# Tuning a minibinder against an NmrA-like protein

A phenylalanine on one of the target's helices offers a broad, oily face to an approaching binder, and a strand nearby offers a backbone edge to pair with. The target is an NmrA-like domain-containing protein from fabids, and the binder is a 91-residue minibinder. All structures and binding effects here are model predictions, not experimental findings.

Target sequence: MAAKSRVLVVGSTGYIGKFIVEASAKAGHQTFALVRDSSLSHPAKSQIIQSFKSIGVTILTGDLFEHESLVKAMKEVDVVISAVGLYQLSDQDKLISAIKEAGNIKVLLTFTSKQNVLNAN

Starting binder: QYNYYFDISAEDEEEAKALLNFLKKKFTKNGIPFPIYVYDDDDDDDDYKKRKKRLLKIARIPLPKGPFSEDTMRLIMDIFFEALDIFFLNN

Folding the sequences together gives this model.
């Protein structure tokens, strides 16, 4: 029997994030998609969220900038996958802070756009 | 134009290196020639022990410029989740 994990996807309604959510659920993991409250009423994103529900994904409302909501979501899972863009590098620090407080995350995968680091070198 | 990459952070460095080797083989076997960059930011072994319960940044895997076909994106993600199942999630 394949072991199941609990996976939280941040940036779940973005271009890459939706494929991550689909693949996690397809692999049999208990999958949680973090979405902003505003995405629930957004025309295109609400359709993506409905597709997540149709494949058994749990929708958690929260915001990367709302630390307590992020920690609460992270306590439900043991793997975090972030698909936020590179122009949000300070947002990586917010993820790390919440992961340290939750204390139960085994793996963090971050999906970052390389385009925004050209001037950093 | 977009260049994307995954950063892998994990508690256990040896499991992360095994994950990297698995991913390299699977990507090569499936004709996806993604380079894998390994971060070398540990000073010595004692720093790892002091950071137990902390995630270490292990590797970065750049993806080619998008957009990919949906089939290619699904293959990439299936490979990532197969690796995770084998090395991190089957404890």
């Amino acid at each position: 029997m394949a072991a199941k994990s609990r996976v939280l996807v941040v940036g779940s309604t973005g271009y890459i994030g939706k494929f991550i959510v689909e693949a996690s659920a397809k692999a049999g993991h208990q999958t949680f998609a973090l979405v902003r409250d505003s995405s629930l009423s957004h025309p295109a994103k609400s359709q993506i969220i409905q597709s997540f529900k149709s494949i058994g994904v749990t929708i958690l409302t929260g915001d990367l900038f709302e630390h307590e909501s992020l920690v609460k979501a992270m306590k439900e899972v043991d793997v975090v996958i972030s698909a936020v863009g590179l122009y949000q590098l300070s947002d990586q620090d917010k993820l790390i802070s919440a992961i340290k407080e939750a204390g139960n995350i085994k793996v963090l995968l971050t999906f970052t756009s390389k385009q925004n680091v050209l001037n950093a070198n | 134009q977009y260049n994307y990459y995954f950063d892998i952070s994990a508690e256990d460095e040896e499991e992360a290196k095994a994950l990297l080797n698995f991913l390299k083989k699977k990507f090569t076997k499936n004709g996806i020639p993604f380079p894998i960059y390994v971060y070398d930011d540990d000073d010595d072994d004692d720093d790892y022990k002091k950071r137990k319960k902390r995630l270490l940044k292990i590797a970065r895997i750049p993806l080619p410029k998008g957009p990919f076909s949906e089939d290619t994106m699904r293959l990439i993600m299936d490979i990532f989740f197969e690796a995770l199942d084998i090395f991190f999630l089957n404890n």

That phenylalanine is target F19. The binder's third helix lies across it and its neighbours, while the binder's first strand and adjoining loop pair with target L108 through K114. Each variant is compared with the parent, the best design so far.

## 1. Y5→D/F6→V/E11→F

Q: Is the predicted effect of Y5→D/F6→V/E11→F on affinity positive, negative, or null?

A: Positive. On the binder's strand, D5 keeps the backbone hydrogen bond to target T112 and adds a salt bridge to target K114. V6 rests against target F111, as F6 did. In the following loop, E11 only grazed the target, whereas F11 packs against its I99 and I105. Both the charge pair and the hydrophobic contact plausibly help, though their shares are unknown. This variant becomes the parent.

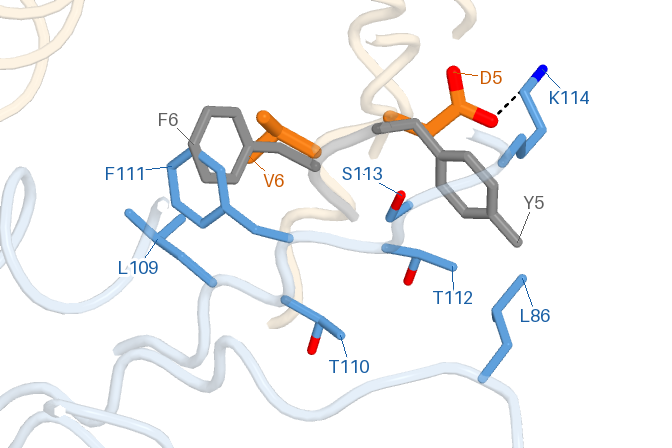
Y5→D and F6→V beside target F111, T112 and K114, with old side chains gray, new ones orange and target residues blue. Throughout, dashed lines are the polar contacts of just the one model drawn; the description keeps to bonds found in a majority of the models.

## 2. N3→S/E70→D/F88→L

Q: Would the binder bind better or worse after N3→S/E70→D/F88→L?

A: Neither; predicted binding is similar. S3 preserves the backbone bond to target K114, and D70 still meets target F19. The smaller loop residue L88 keeps target S5 but loses target V79 and K106, apparently at little net cost. The parent stays.

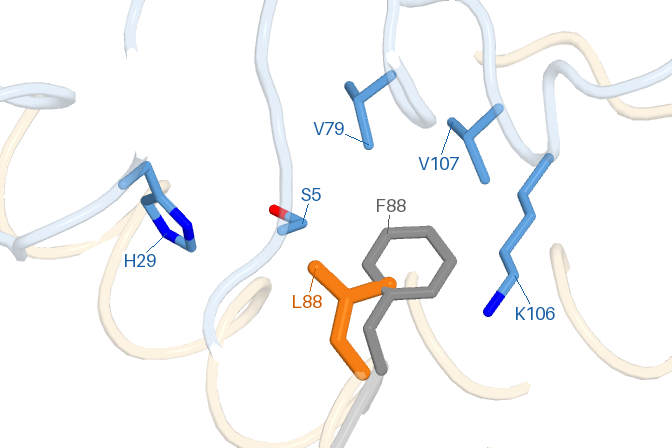
F88→L near target S5, V79 and K106.

## 3. D5→P

Q: What does D5→P do to complex formation?

A: It is predicted to leave it about the same. Proline lacks both a charge and a backbone NH, and position 5 loses its links to target T112 and K114. The binder takes a different pose, however, so this does not show that those links are dispensable in the parent, which is retained.

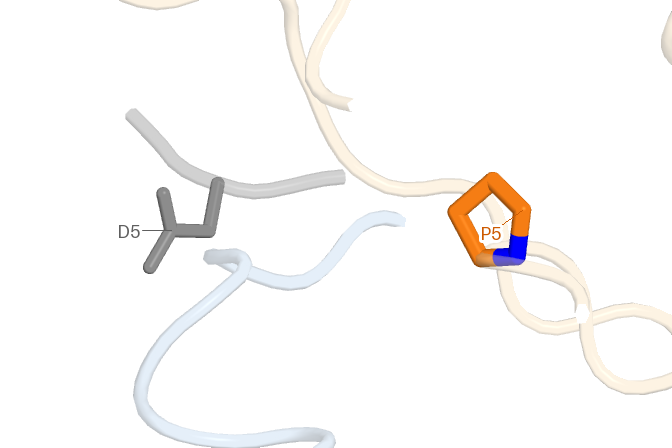
D5→P, with the old binder laid onto the new pose and no target residue close enough to draw.

## 4. Q1→L/F81→Y/D85→L

Q: Could Q1→L/F81→Y/D85→L weaken the interaction?

A: Yes, it is predicted to. Position 1 remains peripheral. On the binder's third helix, Y81 hydrogen-bonds to target S24 and H29 but gives up the packing F81 had with target V7, I20 and I81. L85 trades a salt bridge with target K4 for contact with target H29, and the pose shifts. A hydroxyl may suit this oily pocket poorly, though the lost charge pair could also matter.

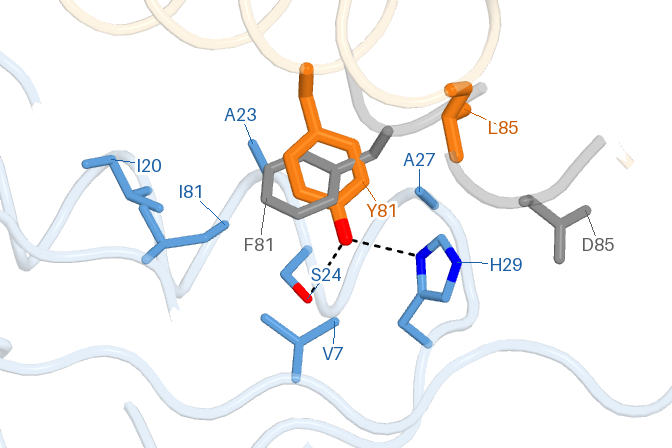
F81→Y and D85→L near target I20, S24, H29 and I81.

## 5. D5→E/K17→R/D85→E

Q: Does the binder bind better with D5→E/K17→R/D85→E?

A: No, about the same in the model. E5 and E85 keep the salt bridges to target K114 and K4, respectively, probably because flexible lysines accommodate either acid. Position 17, on the binder's first helix, has no lasting target contact as lysine or arginine.

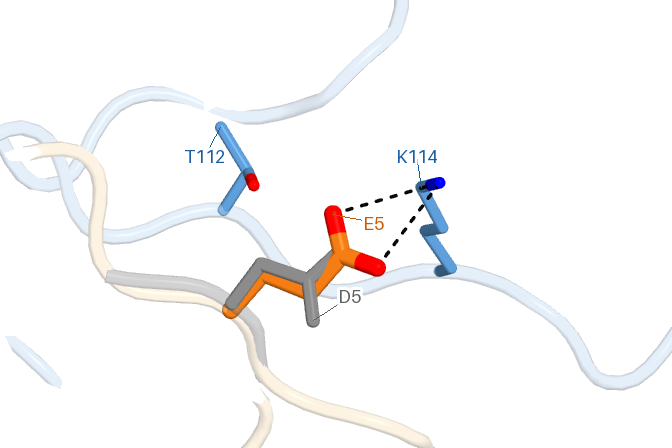
D5→E beside target T112 and K114.

## 6. I8→V

Q: Suppose I8→V were present. Would this be a poorer binder?

A: No, it is predicted to be about as good. The shorter strand residue leaves target L109 and the pose shifts, breaking D5's backbone bond to target T112. Binder K57 now pairs with the backbone of target K106 and L108, which may compensate. The parent keeps I8.

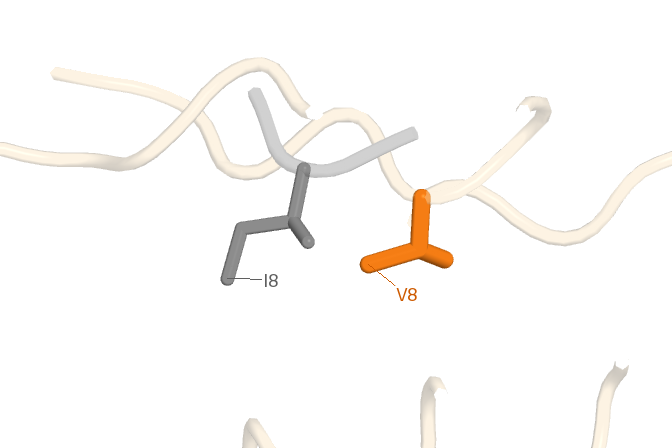
I8→V, with the old binder laid onto the new pose and no target residue close enough to draw.

## 7. N3→R/L55→S/D78→L

Q: Is the predicted effect of N3→R/L55→S/D78→L on affinity positive, negative, or null?

A: Null. R3 loses the backbone bond to target K114, loop residue S55 loses leucine's packing against target I96 and L108, and helix residue L78 cannot keep the salt bridge to target K26. The binder adopts another pose, and these losses do not explain the level result.

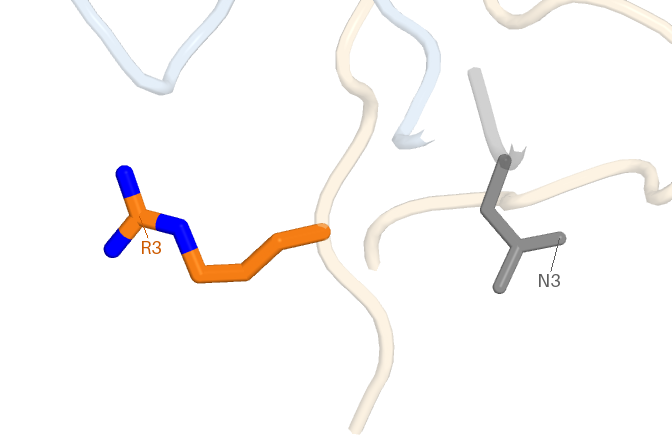
N3→R, with the old binder laid onto the new pose and no target residue close enough to draw.

## 8. M77→R/F80→W/F81→N

Q: Would the binder bind better or worse after M77→R/F80→W/F81→N?

A: Far worse, by prediction, and no reliable pose emerges. In the parent, M77 nestles among target I16, F19, I20, A23 and F111, F81 fills the neighbouring pocket, and F80 only brushes the target. Putting a charge, a bulkier ring and a polar amide on this helix face probably spoils its hydrophobic fit.

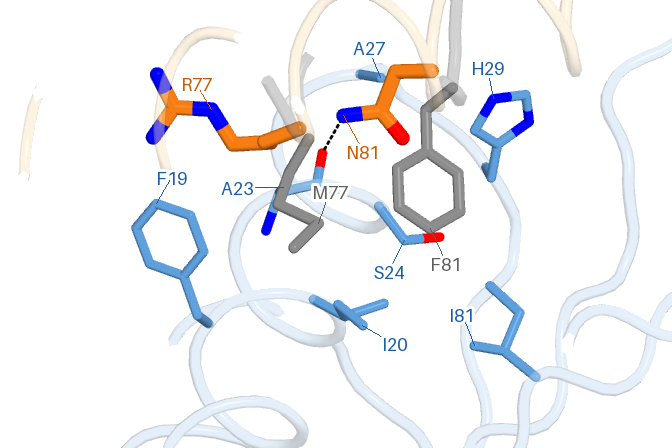
F81→N and M77→R near target F19, I20, A23 and I81.

## 9. Q1→P/Y2→F/D5→E

Q: What does Q1→P/Y2→F/D5→E do to complex formation?

A: Little change is predicted. Position 1 still skims target Q115, while position 2 moves from target Q115 and V117 to target Y15. E5 holds the backbone bond to target T112 but here forms no salt bridge, suggesting that this charge pair is not essential.

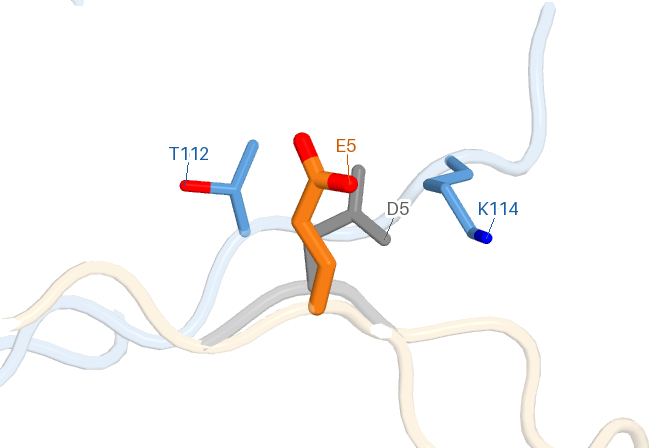
D5→E alongside target T112 and K114.

## 10. Y4→M

Q: Could Y4→M weaken the interaction?

A: Unlikely; the prediction stays similar. On the binder's strand, methionine keeps tyrosine's hydrophobic contact with target I16 but drops target S113. The pose shifts and other strand contacts go, including S9's backbone bond to target L108. The contacts do not reveal why this costs so little.

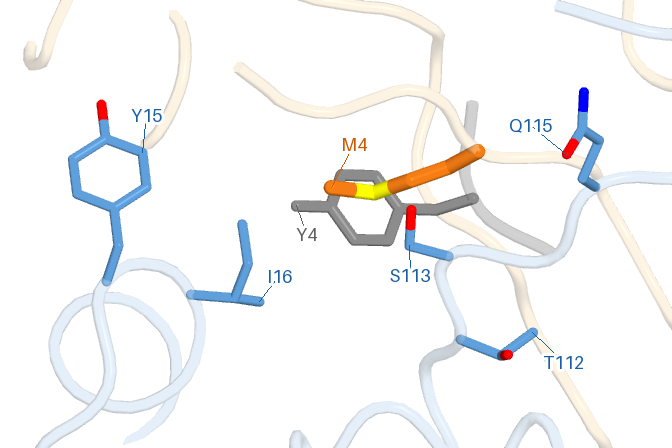
Y4→M near target Y15, I16 and S113.

## 11. F11→W/F81→P/L84→F

Q: Does the binder bind better with F11→W/F81→P/L84→F?

A: No, predicted binding is worse. W11 keeps target I99 and adds a backbone bond to target K106, while F84 reaches target I81 and L109. But P81 abandons the pocket, and binder R74 loses target F19 and E22. Proline tends to disrupt helices, making it the likeliest cause, though it is not tested alone.

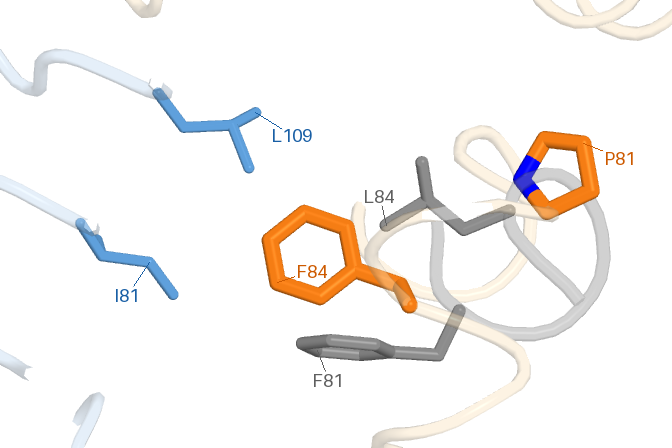
F81→P and L84→F near target I81 and L109, with the old binder laid onto the new pose.

## 12. L89→P

Q: Suppose L89→P were present. Would this be a poorer binder?

A: No, a better one is predicted. In the loop after the binder's third helix, L89 touched target A2, whereas P89 makes a hydrogen bond through its backbone to target K106. Some packing elsewhere is lost, but proline may steady the tail in a useful shape. This variant becomes the parent.

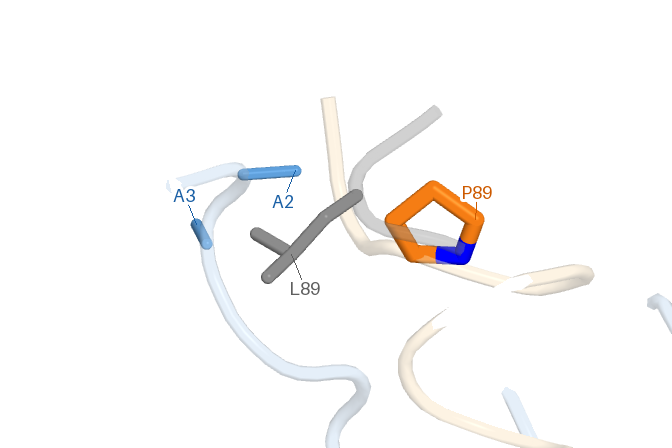
L89→P near target A2 and A3.

## 13. Y2→F/N3→I/E70→D

Q: Is the predicted effect of Y2→F/N3→I/E70→D on affinity positive, negative, or null?

A: Negative. Position 2 moves from target Y15 to S113, and D70 stays against target F19. I3 touches target K114 but loses the backbone bond to it. As the pose shifts, D5 and V6 also lose contacts with the target strand, so frayed pairing may be responsible.

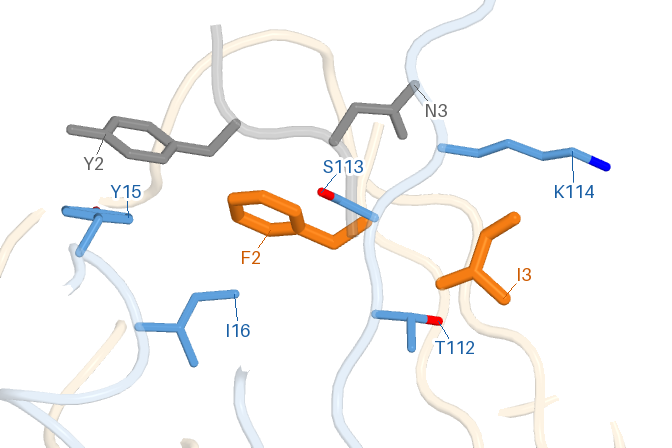
N3→I and Y2→F near target Y15, S113 and K114.

## 14. I8→V

Q: Would the parent, now carrying P89, bind better or worse after I8→V?

A: Worse, the model predicts. V8 still touches target L109, so no lost contact explains the drop. Valine may fill the space less snugly, a cost that the rearrangement in variant 6 could have masked. I8 stays.

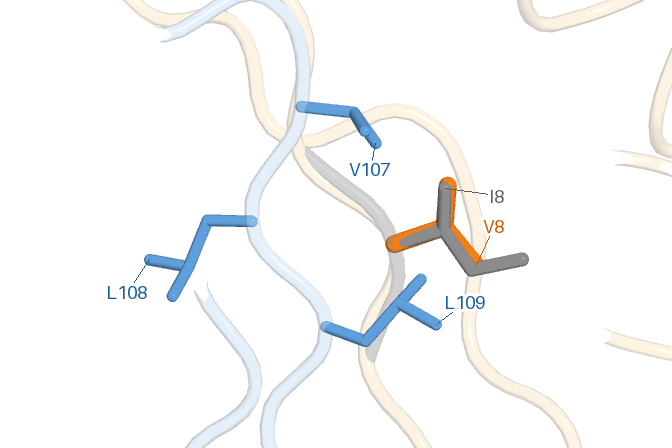
I8→V beside target V107, L108 and L109.

## 15. Y2→L/L63→Y/P89→W

Q: What does Y2→L/L63→Y/P89→W do to complex formation?

A: It is predicted to be strongly disfavoured. L2 lets go of target Y15, and W89 swaps the bond to target K106 for packing against target S5, H29 and V79. Loop position 63, previously uninvolved, now pairs with target T112 as the pose shifts, and D5 loses that bond. The binder's loop seems to displace its first strand, a poor exchange despite the new contacts.

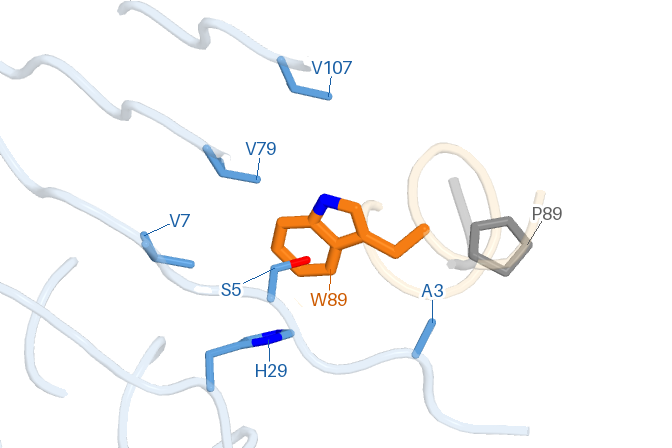
P89→W near target S5, H29 and V79.

## 16. S9→L/E70→D/F81→L

Q: Could S9→L/E70→D/F81→L weaken the interaction?

A: Unlikely; it is predicted to strengthen it. On the binder's strand, L9 keeps the backbone bond to target L108 and adds hydrophobic packing against it. D70 still meets target F19. L81 loses target V7 and I20 but retains target A23, S24, H29 and I81, and its backbone hydrogen-bonds to H29. P89's bond to target K106 disappears. The leucines are plausible contributors, though neither is isolated. This variant becomes the parent.

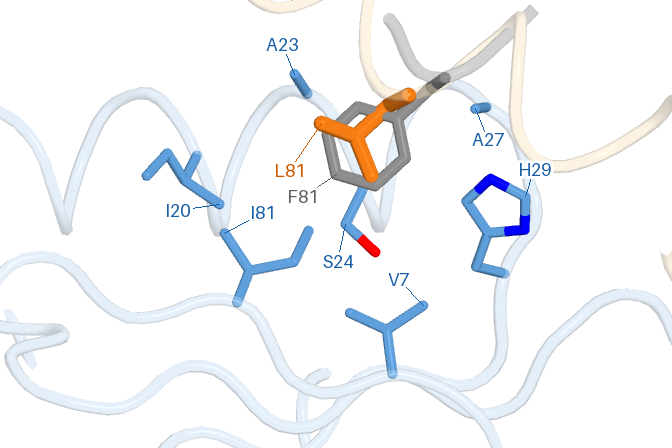
F81→L among target A23, S24, H29 and I81.

## 17. L84→K

Q: Does the binder bind better with L84→K?

A: No, predicted binding is far worse. On the binder's third helix, L84 packed against target H29 and V79. Lysine keeps V79 and hydrogen-bonds to target S5, but probably pays heavily for bringing a charge to a largely hydrophobic patch. Distant contacts go too, including binder F11's with target I99.

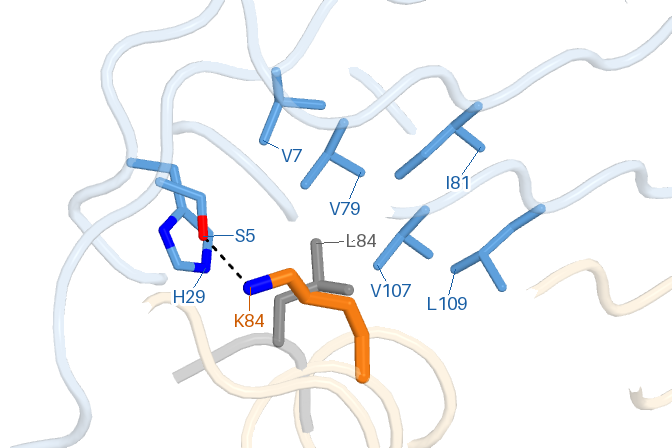
L84→K near target S5, H29 and V79.

## What this target wants

Variant 16 is the best overall, predicted to bind far better than the start and with a confidently modelled interface. It carries Y5→D/F6→V/S9→L/E11→F/E70→D/F81→L/L89→P.

Final binder: QYNYDVDILAFDEEEAKALLNFLKKKFTKNGIPFPIYVYDDDDDDDDYKKRKKRLLKIARIPLPKGPFSDDTMRLIMDIFLEALDIFFPNN

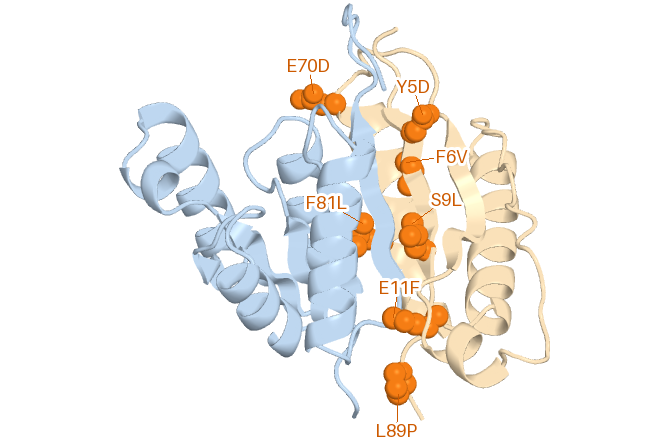
The final complex, with the target pale blue, the binder pale orange and changed side chains as orange spheres.

The predictions favor a binder strand paired along target K106 through K114, with hydrophobic side chains reinforcing the backbone bonds. That means isoleucine at binder position 8 against target L109, leucine at 9 against target L108, and phenylalanine at 11 against target I99 and I105. Either acid suits position 5, near target K114.

They also favor an oily helix face: M73 and M77 over target I16 and F19, leucine or phenylalanine at 81 near target A23 and I81, and leucine at 84 against target V79. Acids at binder positions 78 and 85 complement target K26 and K4 at the rim, and proline is preferred to leucine at 89.

The clearest thing to avoid is lysine at 84. Variants with arginine at 77, or tyrosine, asparagine or proline at 81, also fare worse in the predictions, although each carries other mutations. New contacts elsewhere do not reliably make up for disturbing the helix face or the strand pairing.